User: How does an antibody grip a patch where exposed tryptophans and histidines sit among charges of both signs? The target is a DUF1566 domain-containing protein from Rhizobacter sp.

Target sequence: MDDWSKSFLSLRTVRGHFDGGPWTASVDRWGGERHQAMQCLAQHASSEAATAAQIAKWMGPPEQRLRCPSVECTAFSATAGNTSEVWVYHWRGAHDRLGFVMTAGRVRAASWAYVGE

Starting Fv: VH: DVQLQESGPSLVKPSQTLSLTCSVTGDSITSDRWSWIRKFPGNRLEYMGFVLGDGKVRYNPSLKSRISITRDTSKNQYYLDLNSVTTEDTATYYCANRGLAYWGQGTLVTVSA VL: DIVLTQSPATLSVTPGNSVSLSCRASQSVDKKLHWYQQKSHESPRLLIKYASHLESGIPSRFSGSGSGTDFTLSINSVETEDFGMYFCQQSYKFPSTFGGGTKLEIK

Here is the predicted structure of the unmutated complex.
């Protein structure tokens, strides 16, 4: 867990192609270091029903907190009855985003939204 | 670095299926998002759809019942199939990746009786 | 779908002069607006990504600005190699859409 958290937090500061910088394999490549770290963190958070505090410890503050229900929440399949919010972490320039679907401060599911170009 | 090249027939009859191949060198098709775009006569561009590194696809709703994007990872190729074409599908077809930073050279497909 | 309207449709310019091309979106696309050049018989070439970021290998005479609905591509001191078509593209909502283009031609 600590290795994936450390990797993500370090790579989160790197400006890749989708953030206006040069193409950078560690942050832009599908299945690359950043993507893999986020997938592993998402899987762990889902299996543990992680608290909001645990997610913040592993990944830092989210880029966005979506109040549900809303059109934006449907992008993350956040349609279950008591979904209160989605914590959104960007992978590639807000195009490819990881959402933690929260109920009462705990992760119910982790969901990816891939917008495309 | 990455190179993309479209191939397939340049002439297709109405009601047939338009089938194109994008051959990729310099990277694996499992490492990116791979797109099809077309340019009609008169300079109108249309984003057709993409396939992700894990094989999931997304299609422009305007084409959803006619379009299929598939891939063969062992050949490092991905494919466009467009069913039931009409003369309005005459266009130059492009494959592209990396946020549309890299494009193939394009292939003109004419739909004509 | 988000409609991108480019103006003018054609822009005639003498090499050495500077120009600005406009792209207007039917709704906010934040900064998810990109600019391409396409010369005759060539593929589109990415110039500017995310409104204002110059793609690697593109000359610094190209620049972009804007956010939300109004975007501008500027070319300082147009060179003869710059003539051709220019397209904007939004990546804010799927499906991605393109503007109708501006033709930059010699005066």
């Amino acid at each position: 867990m600590d290795d994936w958290s450390k990797s993500f937090l370090s790579l989160r500061t790197v400006r890749g192609h989708f953030d206006g910088g040069p193409w950078t394999a560690s942050v832009d490549r599908w299945g690359g270091e950043r993507h893999q770290a986020m997938q592993c963190l998402a899987q762990h958070a889902s299996s543990e029903a992680a608290t909001a505090a645990q997610i913040a410890k592993w990944m830092g503050p989210p880029e966005q907190r979506l109040r549900c229900p809303s059109v934006e929440c449907t992008a993350f399949s956040a349609t279950a009855g008591n979904t209160s919010e989605v914590w959104v972490y960007h992978w590639r320039g807000a195009h490819d985003r990881l959402g933690f679907v929260m109920t009462a401060g705990r992760v119910r599911a982790a969901s990816w939204a891939y917008v495309g170009e | 670095d990455v190179q993309l090249q479209e191939s397939g027939p340049s002439l297709v009859k109405p009601s047939q299926t338009l089938s194109l191949t994008c051959s990729v060198t310099g990277d694996s098709i499992t490492s990116d998002r791979w797109s099809w775009i077309r340019k009609f006569p008169g300079n109108r561009l249309e984003y057709m759809g993409f396939v992700l590194g894990d094989g999931k696809v997304r299609y422009n709703p305007s084409l959803k019942s006619r379009i299929s994007i598939t891939r063969d990872t062992s050949k490092n190729q991905y494919y466009l199939d467009l069913n039931s074409v009409t003369t309005e599908d005459t266009a130059t077809y492009y494959c592209a990746n990396r946020g549309l930073a890299y494009w193939g050279q394009g292939t003109l497909v004419t739909v004509s009786a | 779908d988000i409609v991108l309207t480019q103006s003018p449709a054609t822009l005639s310019v003498t090499p050495g002069n500077s120009v600005s091309l406009s792209c207007r979106a039917s709704q906010s696309v934040d900064k998810k607006l990109h600019w391409y050049q396409q010369k005759s018989h060539e593929s589109p070439r990415l110039l500017i990504k995310y409104a204002s970021h110059l793609e690697s290998g593109i000359p610094s005479r190209f620049s972009g600005s804007g956010s939300g609905t109004d975007f501008t591509l500027s070319i300082n001191s147009v060179e003869t190699e710059d003539f051709g078509m220019y397209f904007c593209q939004q990546s804010y909502k799927f499906p991605s859409t393109f503007g109708g283009g501006t033709k930059l031609e010699i005066k």

Model: It has to cover the rings while giving any buried charge a polar partner. Structures and outcomes here are all computed, and no affinity is measured. H: and L: mark the antibody's heavy and light chains, numbered sequentially, and target residues have no prefix. Each trial is compared with the template, the best design so far.

User: What do L:L54R and L:Y92K do?

Model: L:L54 in CDR-L2 has no lasting target contact, and L:Y92 in CDR-L3 only grazes V115. The pair is predicted to bind better and enters the template. Neither new residue gains a contact, so the interface offers no clear explanation.

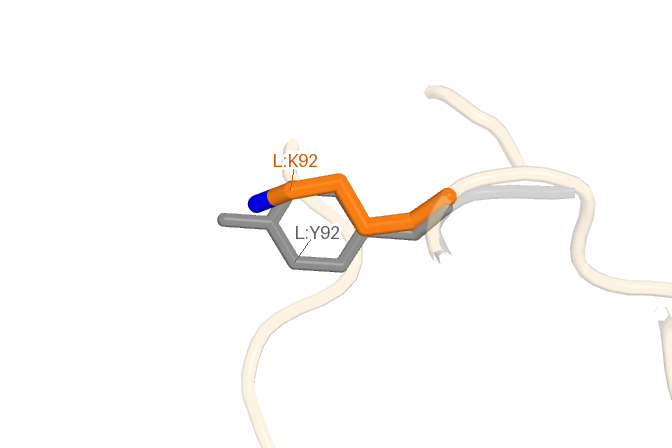
L:Y92K has no target residue near enough to draw; close-ups show old side chains in gray, new ones in orange and target residues in blue. Only one of the repeated predictions is pictured each time, with dashes for its possible hydrogen bonds; the description keeps to bonds found in a majority of the models.

User: How about H:D27Y with H:R58M?

Model: H:D27 in CDR-H1 forms a salt bridge with R29, while H:R58 in CDR-H2 brushes Y114 and V115. Predicted binding is much weaker, with no reliable pose. Losing the charge opposite R29 is a plausible cause, though the methionine may contribute.

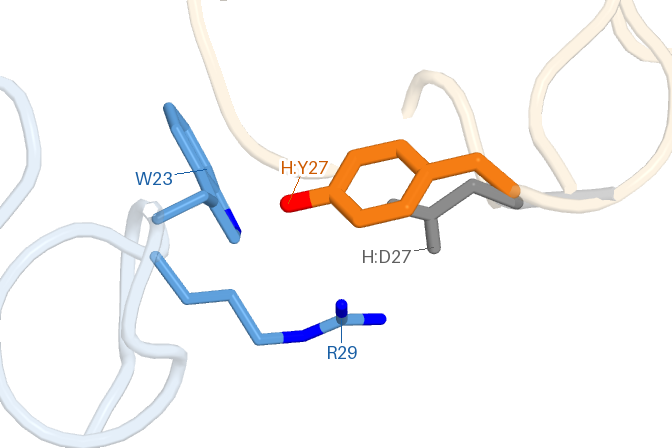
H:D27Y near W23 and R29, overlaid on the template's pose.

User: And H:S31M, H:R33K and H:R98A together?

Model: H:S31 rests against R29 and hydrogen-bonds to W30, backbone to backbone. H:R33 bridges to D96 and E117, and H:R98 in CDR-H3 lies against W23 and bonds to H17 through backbone. The variant ranks far lower and cannot be placed confidently. Lysine may not span both acids as arginine does, and alanine covers little of a tryptophan, but the effects are inseparable.

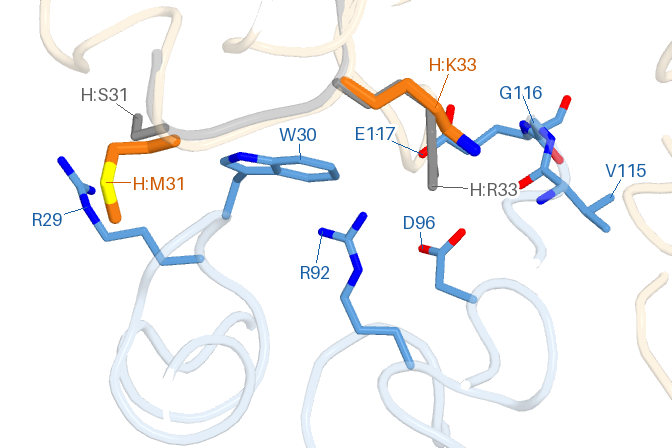
H:R33K and H:S31M near R29, W30, D96 and E117, overlaid on the template's pose.

User: What happens with H:S31D and L:S91R?

Model: Besides that serine at R29 and W30, this changes L:S91, which hydrogen-bonds to H95 and touches E117. The pair is predicted to impair binding severely, leaving the pose uncertain. Both mutations offer an opposite charge to a neighbor, but arginine may be too large for the serine's space.

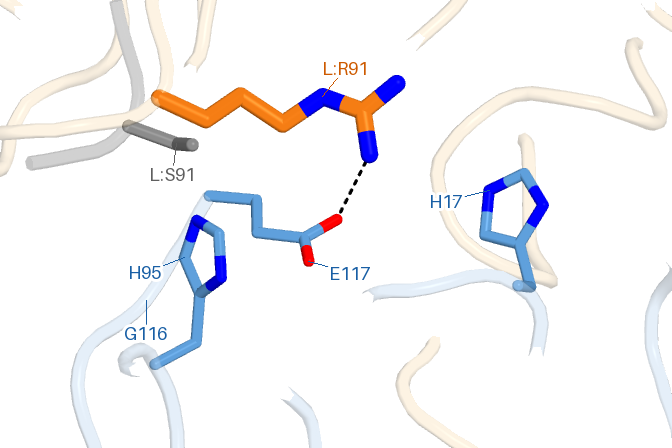
L:S91R with H17, H95, G116 and E117.

User: What about H:L52N alone?

Model: H:L52 in CDR-H2 sits against W30 and Y114. The mutation is computed to be favorable and is carried forward. Asparagine keeps the W30 contact and gives up Y114, while H:R58 gains a hydrogen bond to the V115 backbone. A compact, neutral amide may let that neighbor settle better.

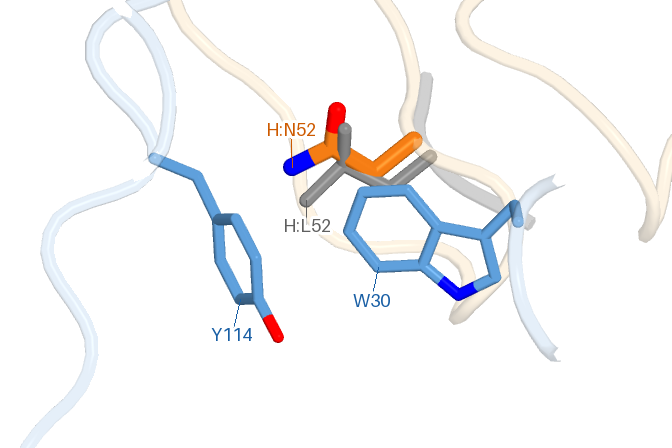
H:L52N beside W30 and Y114.

User: How do H:N52K, H:G53L and L:K49R fare?

Model: H:N52 contacts W30, which H:G53 just skims. Framework residue L:K49 lies along H17 and G20, hydrogen-bonding to H17 and the G21 backbone. This variant is predicted to bind far worse, and no dependable pose emerges. Every replacement is larger, so crowding could occur at either site.

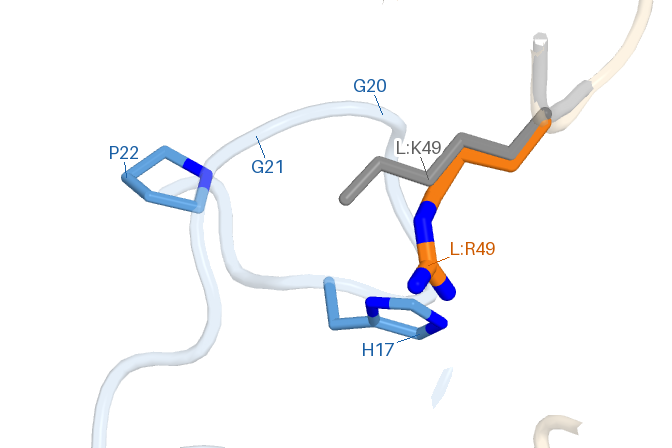
L:K49R near H17, G20, G21 and P22, overlaid on the template's pose.

User: What does H:S31G do?

Model: It removes the side chain resting on R29, at the residue whose backbone bonds to W30. The design ranks much lower. The backbone bond survives, but the R29 contact goes, as does the packing of L:S91 on E117. These modest losses do not clearly account for so large a drop.

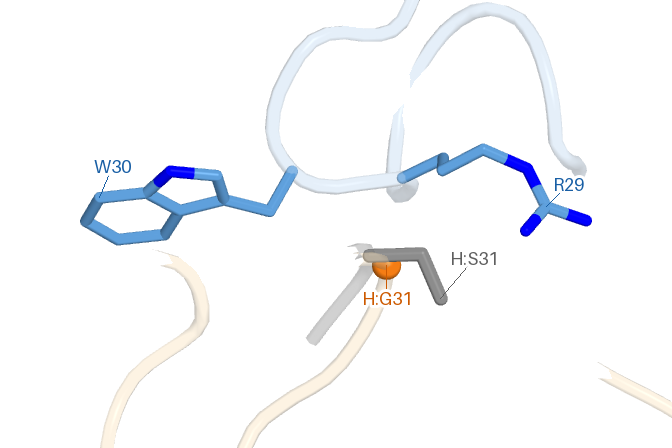
H:S31G beside R29 and W30.

User: And L:H53T?

Model: L:H53 in CDR-L2 lies against G20. Predicted binding is weaker. Threonine hardly reaches G20, which suggests that a flat ring covers this bare stretch of backbone better than a short, branched side chain.

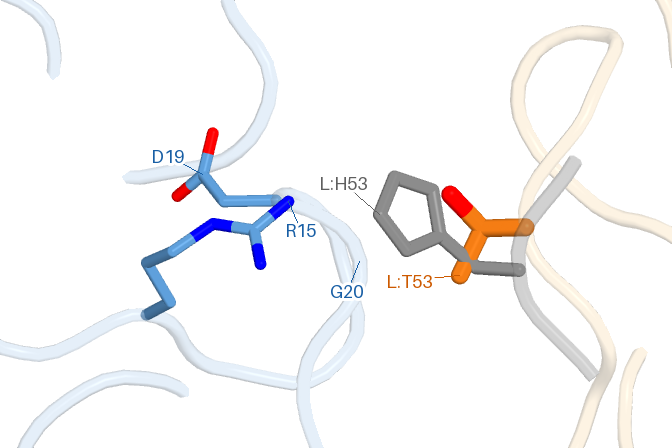
L:H53T with R15, D19 and G20.

User: What comes of H:G53N with L:F94V?

Model: H:G53 lightly touches W30, and L:F94 in CDR-L3 lightly touches V115. The pair is computed to be strongly unfavorable. Asparagine now presses on W30, valine makes no persistent contact, and the antibody binds in a different modelled pose. Added bulk at W30 might displace it, though the lost ring could also matter.

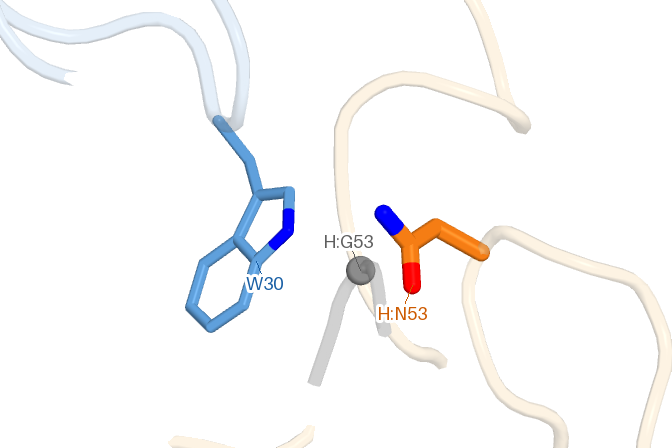
H:G53N beside W30.

User: How about H:D32E, H:R33K and L:K32E?

Model: H:D32 grazes W23, W30 and R92, H:R33 pairs with D96 and E117, and L:K32 in CDR-L1 contacts A94 and H95. The set is predicted to bind much worse, with no settled pose. The heavy-chain mutations preserve charge but alter reach and shape, which may matter here, although no mutation is isolated.

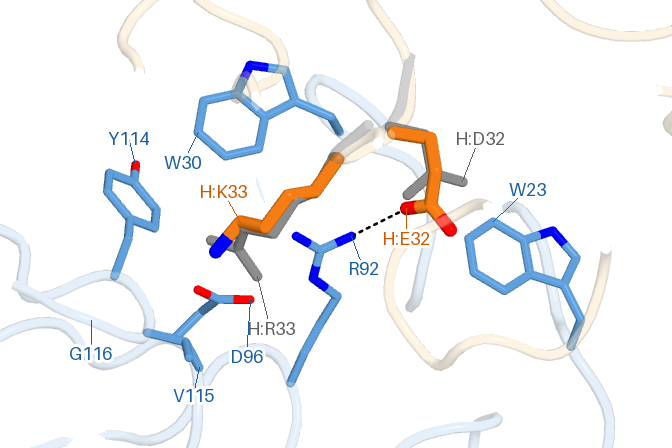
H:R33K and H:D32E among W23, W30, R92 and D96.

User: What about H:S31V and H:N52D?

Model: The serine touches R29 and bonds to W30, and the asparagine also meets W30. Predicted binding is far weaker, and the placement is unreliable. Valine's branching could strain the backbone pairing, or aspartate could be costly to bury beside the ring.

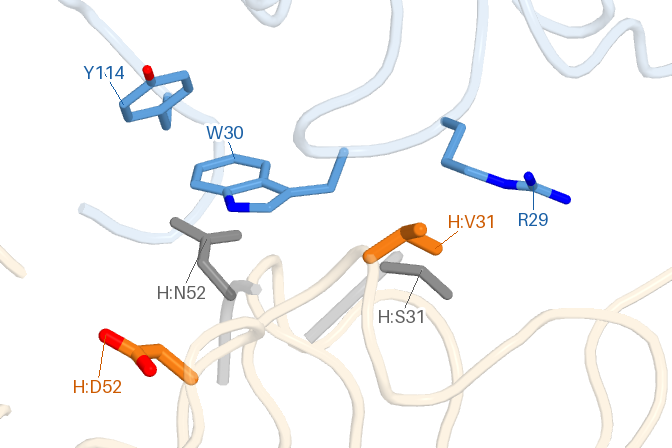
H:S31V and H:N52D with R29, W30 and Y114.

User: And L:Q89F?

Model: L:Q89, at the base of CDR-L3, makes only slight contact with E117 in this template. The mutation is predicted to impair binding greatly, and no trustworthy pose results. A rigid ring probably crowds the space around E117 and cannot hydrogen-bond as the amide can.

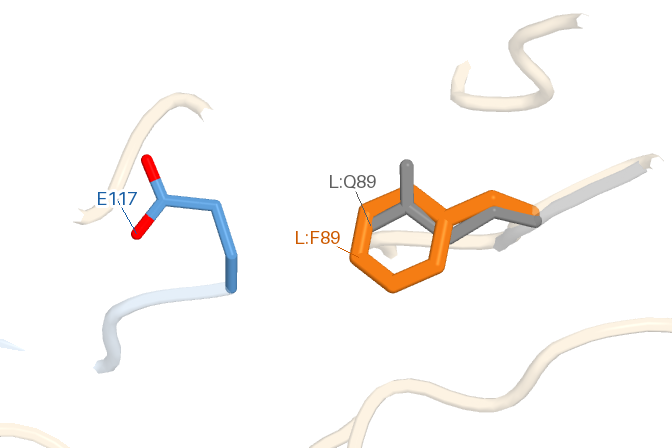
L:Q89F near E117, overlaid on the template's pose.

User: What does L:S96V do?

Model: L:S96, also in CDR-L3, sits against E117. The variant ranks about the same, so the template keeps serine. Valine holds the same contact, suggesting that the hydroxyl is dispensable.

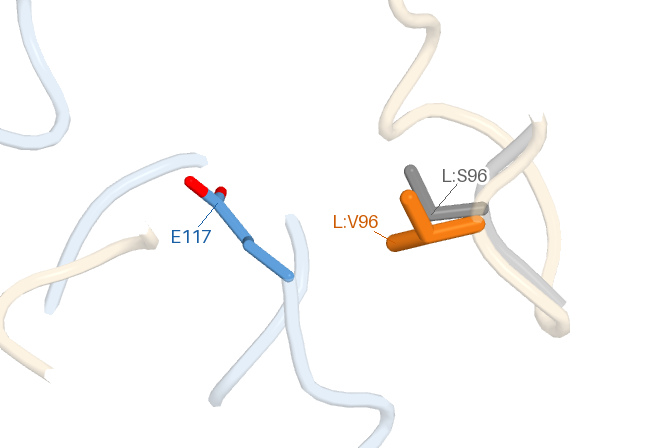
L:S96V beside E117.

User: How do H:D27G, H:D32Y and L:Y50W fare?

Model: H:D27 pairs with R29, H:D32 brushes W23, W30 and R92, and L:Y50 in CDR-L2 leans on F18 and H95. They are computed to be highly unfavorable, with no convincing pose. Removing acids near target arginines may be responsible, as may the larger rings.

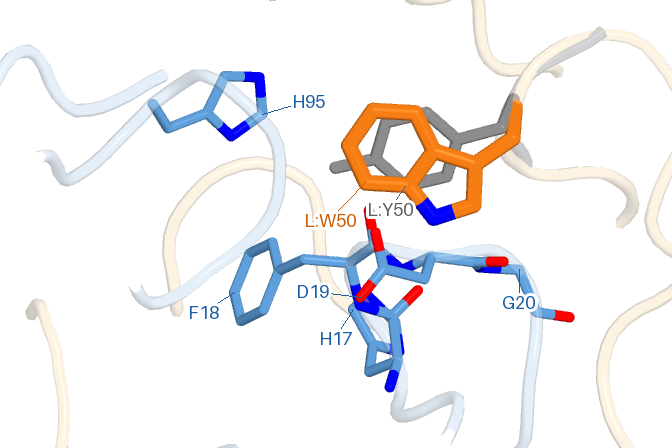
L:Y50W near H17, F18, G20 and H95, overlaid on the template's pose.

User: What about H:D54E?

Model: H:D54 in CDR-H2 rests on W30. The mutant ranks far lower and has no well-defined pose. Since the charge is unchanged, the extra methylene probably spoils the fit against W30 or the shape of the loop.

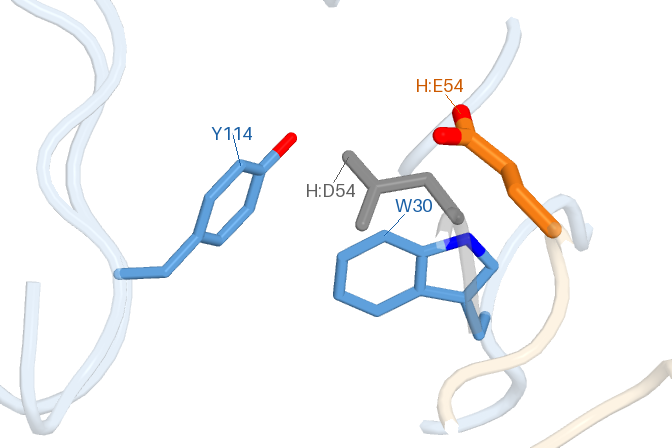
H:D54E with W30 and Y114.

User: And H:S31G with L:K32E and L:S52K?

Model: H:S31 touches R29 and bonds to W30, L:K32 contacts A94 and H95, and L:S52 has no regular target contact. The combination is predicted to improve binding and becomes the template. Glycine keeps the W30 backbone bond, glutamate only skims A94 and H95, and the new lysine makes no stable contact. L:S91 again loses its packing on E117.

H:S31G alone ranks much lower on the same template, so one or both light-chain mutations evidently change the balance. The contacts do not show how.

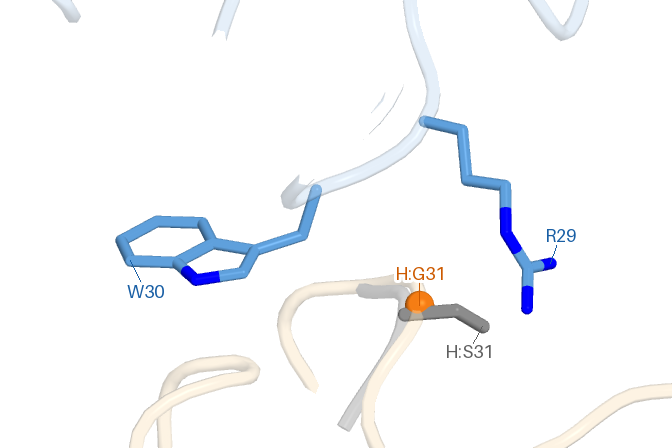
H:S31G next to R29 and W30.

User: What happens with H:F50S, H:N52Y and L:F94D?

Model: H:F50 in CDR-H2 covers V115 and G116, H:N52 meets W30, and L:F94 grazes V115 and E117. The variant is predicted to bind far worse. Tyrosine contacts W30 and Y114 and bonds to the V115 backbone, and aspartate bonds to the G116 backbone, but serine scarcely reaches the target. H:R33 and H:R58 rearrange their hydrogen bonds, and H:D32 loses the salt bridge to R92 that it has in this template. The new bonds apparently cannot repay the lost aromatic cover and charge pairing.

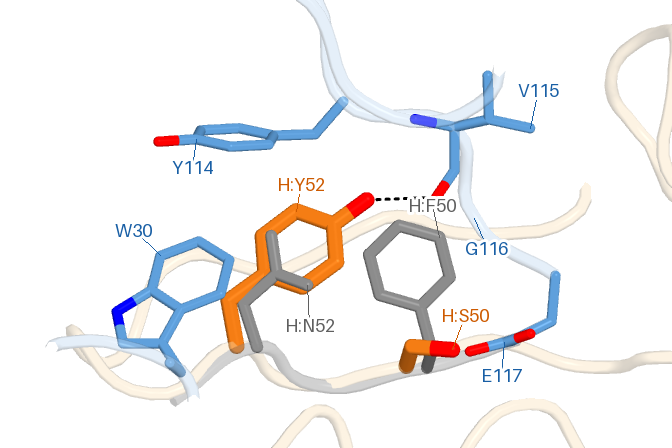
H:N52Y and H:F50S with W30, Y114, V115, G116 and E117.

User: How about H:G99L with L:Y50W?

Model: H:G99 in CDR-H3 lies just within reach of H17, F18 and E117, and L:Y50 rests on F18. Predicted binding is much weaker. Leucine contacts H17 and F18, while tryptophan spreads over F18, D19, G20 and G93 and bonds to the F18 backbone. However, H:D32 loses W23 and R92, and L:S91 loses its backbone bond to H95. The added bulk may push the antibody off those contacts.

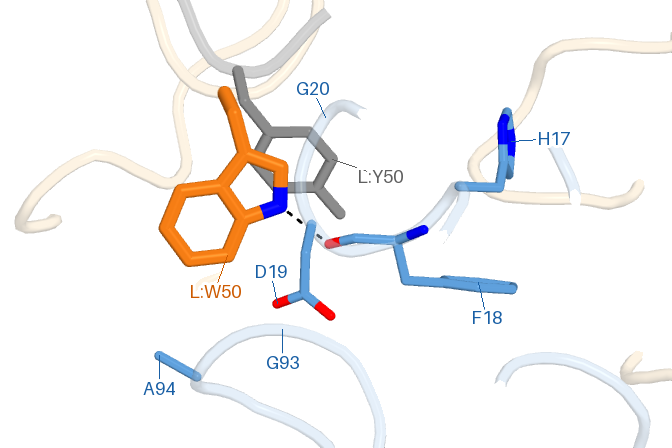
L:Y50W among H17, F18, D19, G20, G93 and A94.

User: Which design ranks highest overall?

Model: The one carrying H:S31G, H:L52N, L:K32E, L:S52K, L:L54R and L:Y92K. It is predicted to bind far better than the starting antibody, with a confidently modelled interface.

Final Fv: VH: DVQLQESGPSLVKPSQTLSLTCSVTGDSITGDRWSWIRKFPGNRLEYMGFVNGDGKVRYNPSLKSRISITRDTSKNQYYLDLNSVTTEDTATYYCANRGLAYWGQGTLVTVSA VL: DIVLTQSPATLSVTPGNSVSLSCRASQSVDKELHWYQQKSHESPRLLIKYAKHRESGIPSRFSGSGSGTDFTLSINSVETEDFGMYFCQQSKKFPSTFGGGTKLEIK

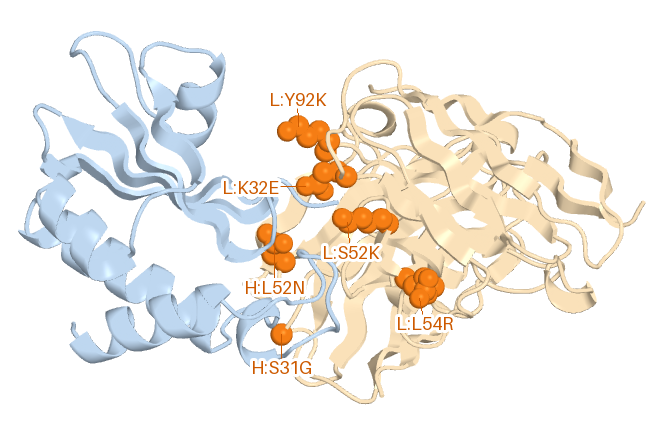
The whole final complex, with the target pale blue, the antibody pale orange and side chains that differ from the start as orange spheres.

User: So what does this target want from a binder?

Model: The predictions favor matched charges: aspartates at H:27 and H:32 facing R29 and R92, and arginine at H:33 facing D96 and E117. Around W30, they favor a backbone bond from H:31, a neutral amide at H:52, glycine at H:53 and the shorter acid at H:54.

In the best model, H:F50 covers V115 and G116, H:R58 bonds to the V115 backbone, and H:R98 meets W23 and H17. L:K49 holds H17 and G21, the rings of L:Y50 and L:H53 cover F18 and G20, and L:S91 bonds to H95. Near E117, glutamine is favored over phenylalanine at L:89, while L:96 accepts serine or valine.

The predictions argue against removing those charges, shrinking those rings, or adding bulk at snug positions just to gain contacts. The evidence is clearest at H:52, H:54, L:53, L:89 and L:96, since most other positions change only in groups or not at all. Context matters too: glycine at H:31 is favored only alongside L:K32E and L:S52K.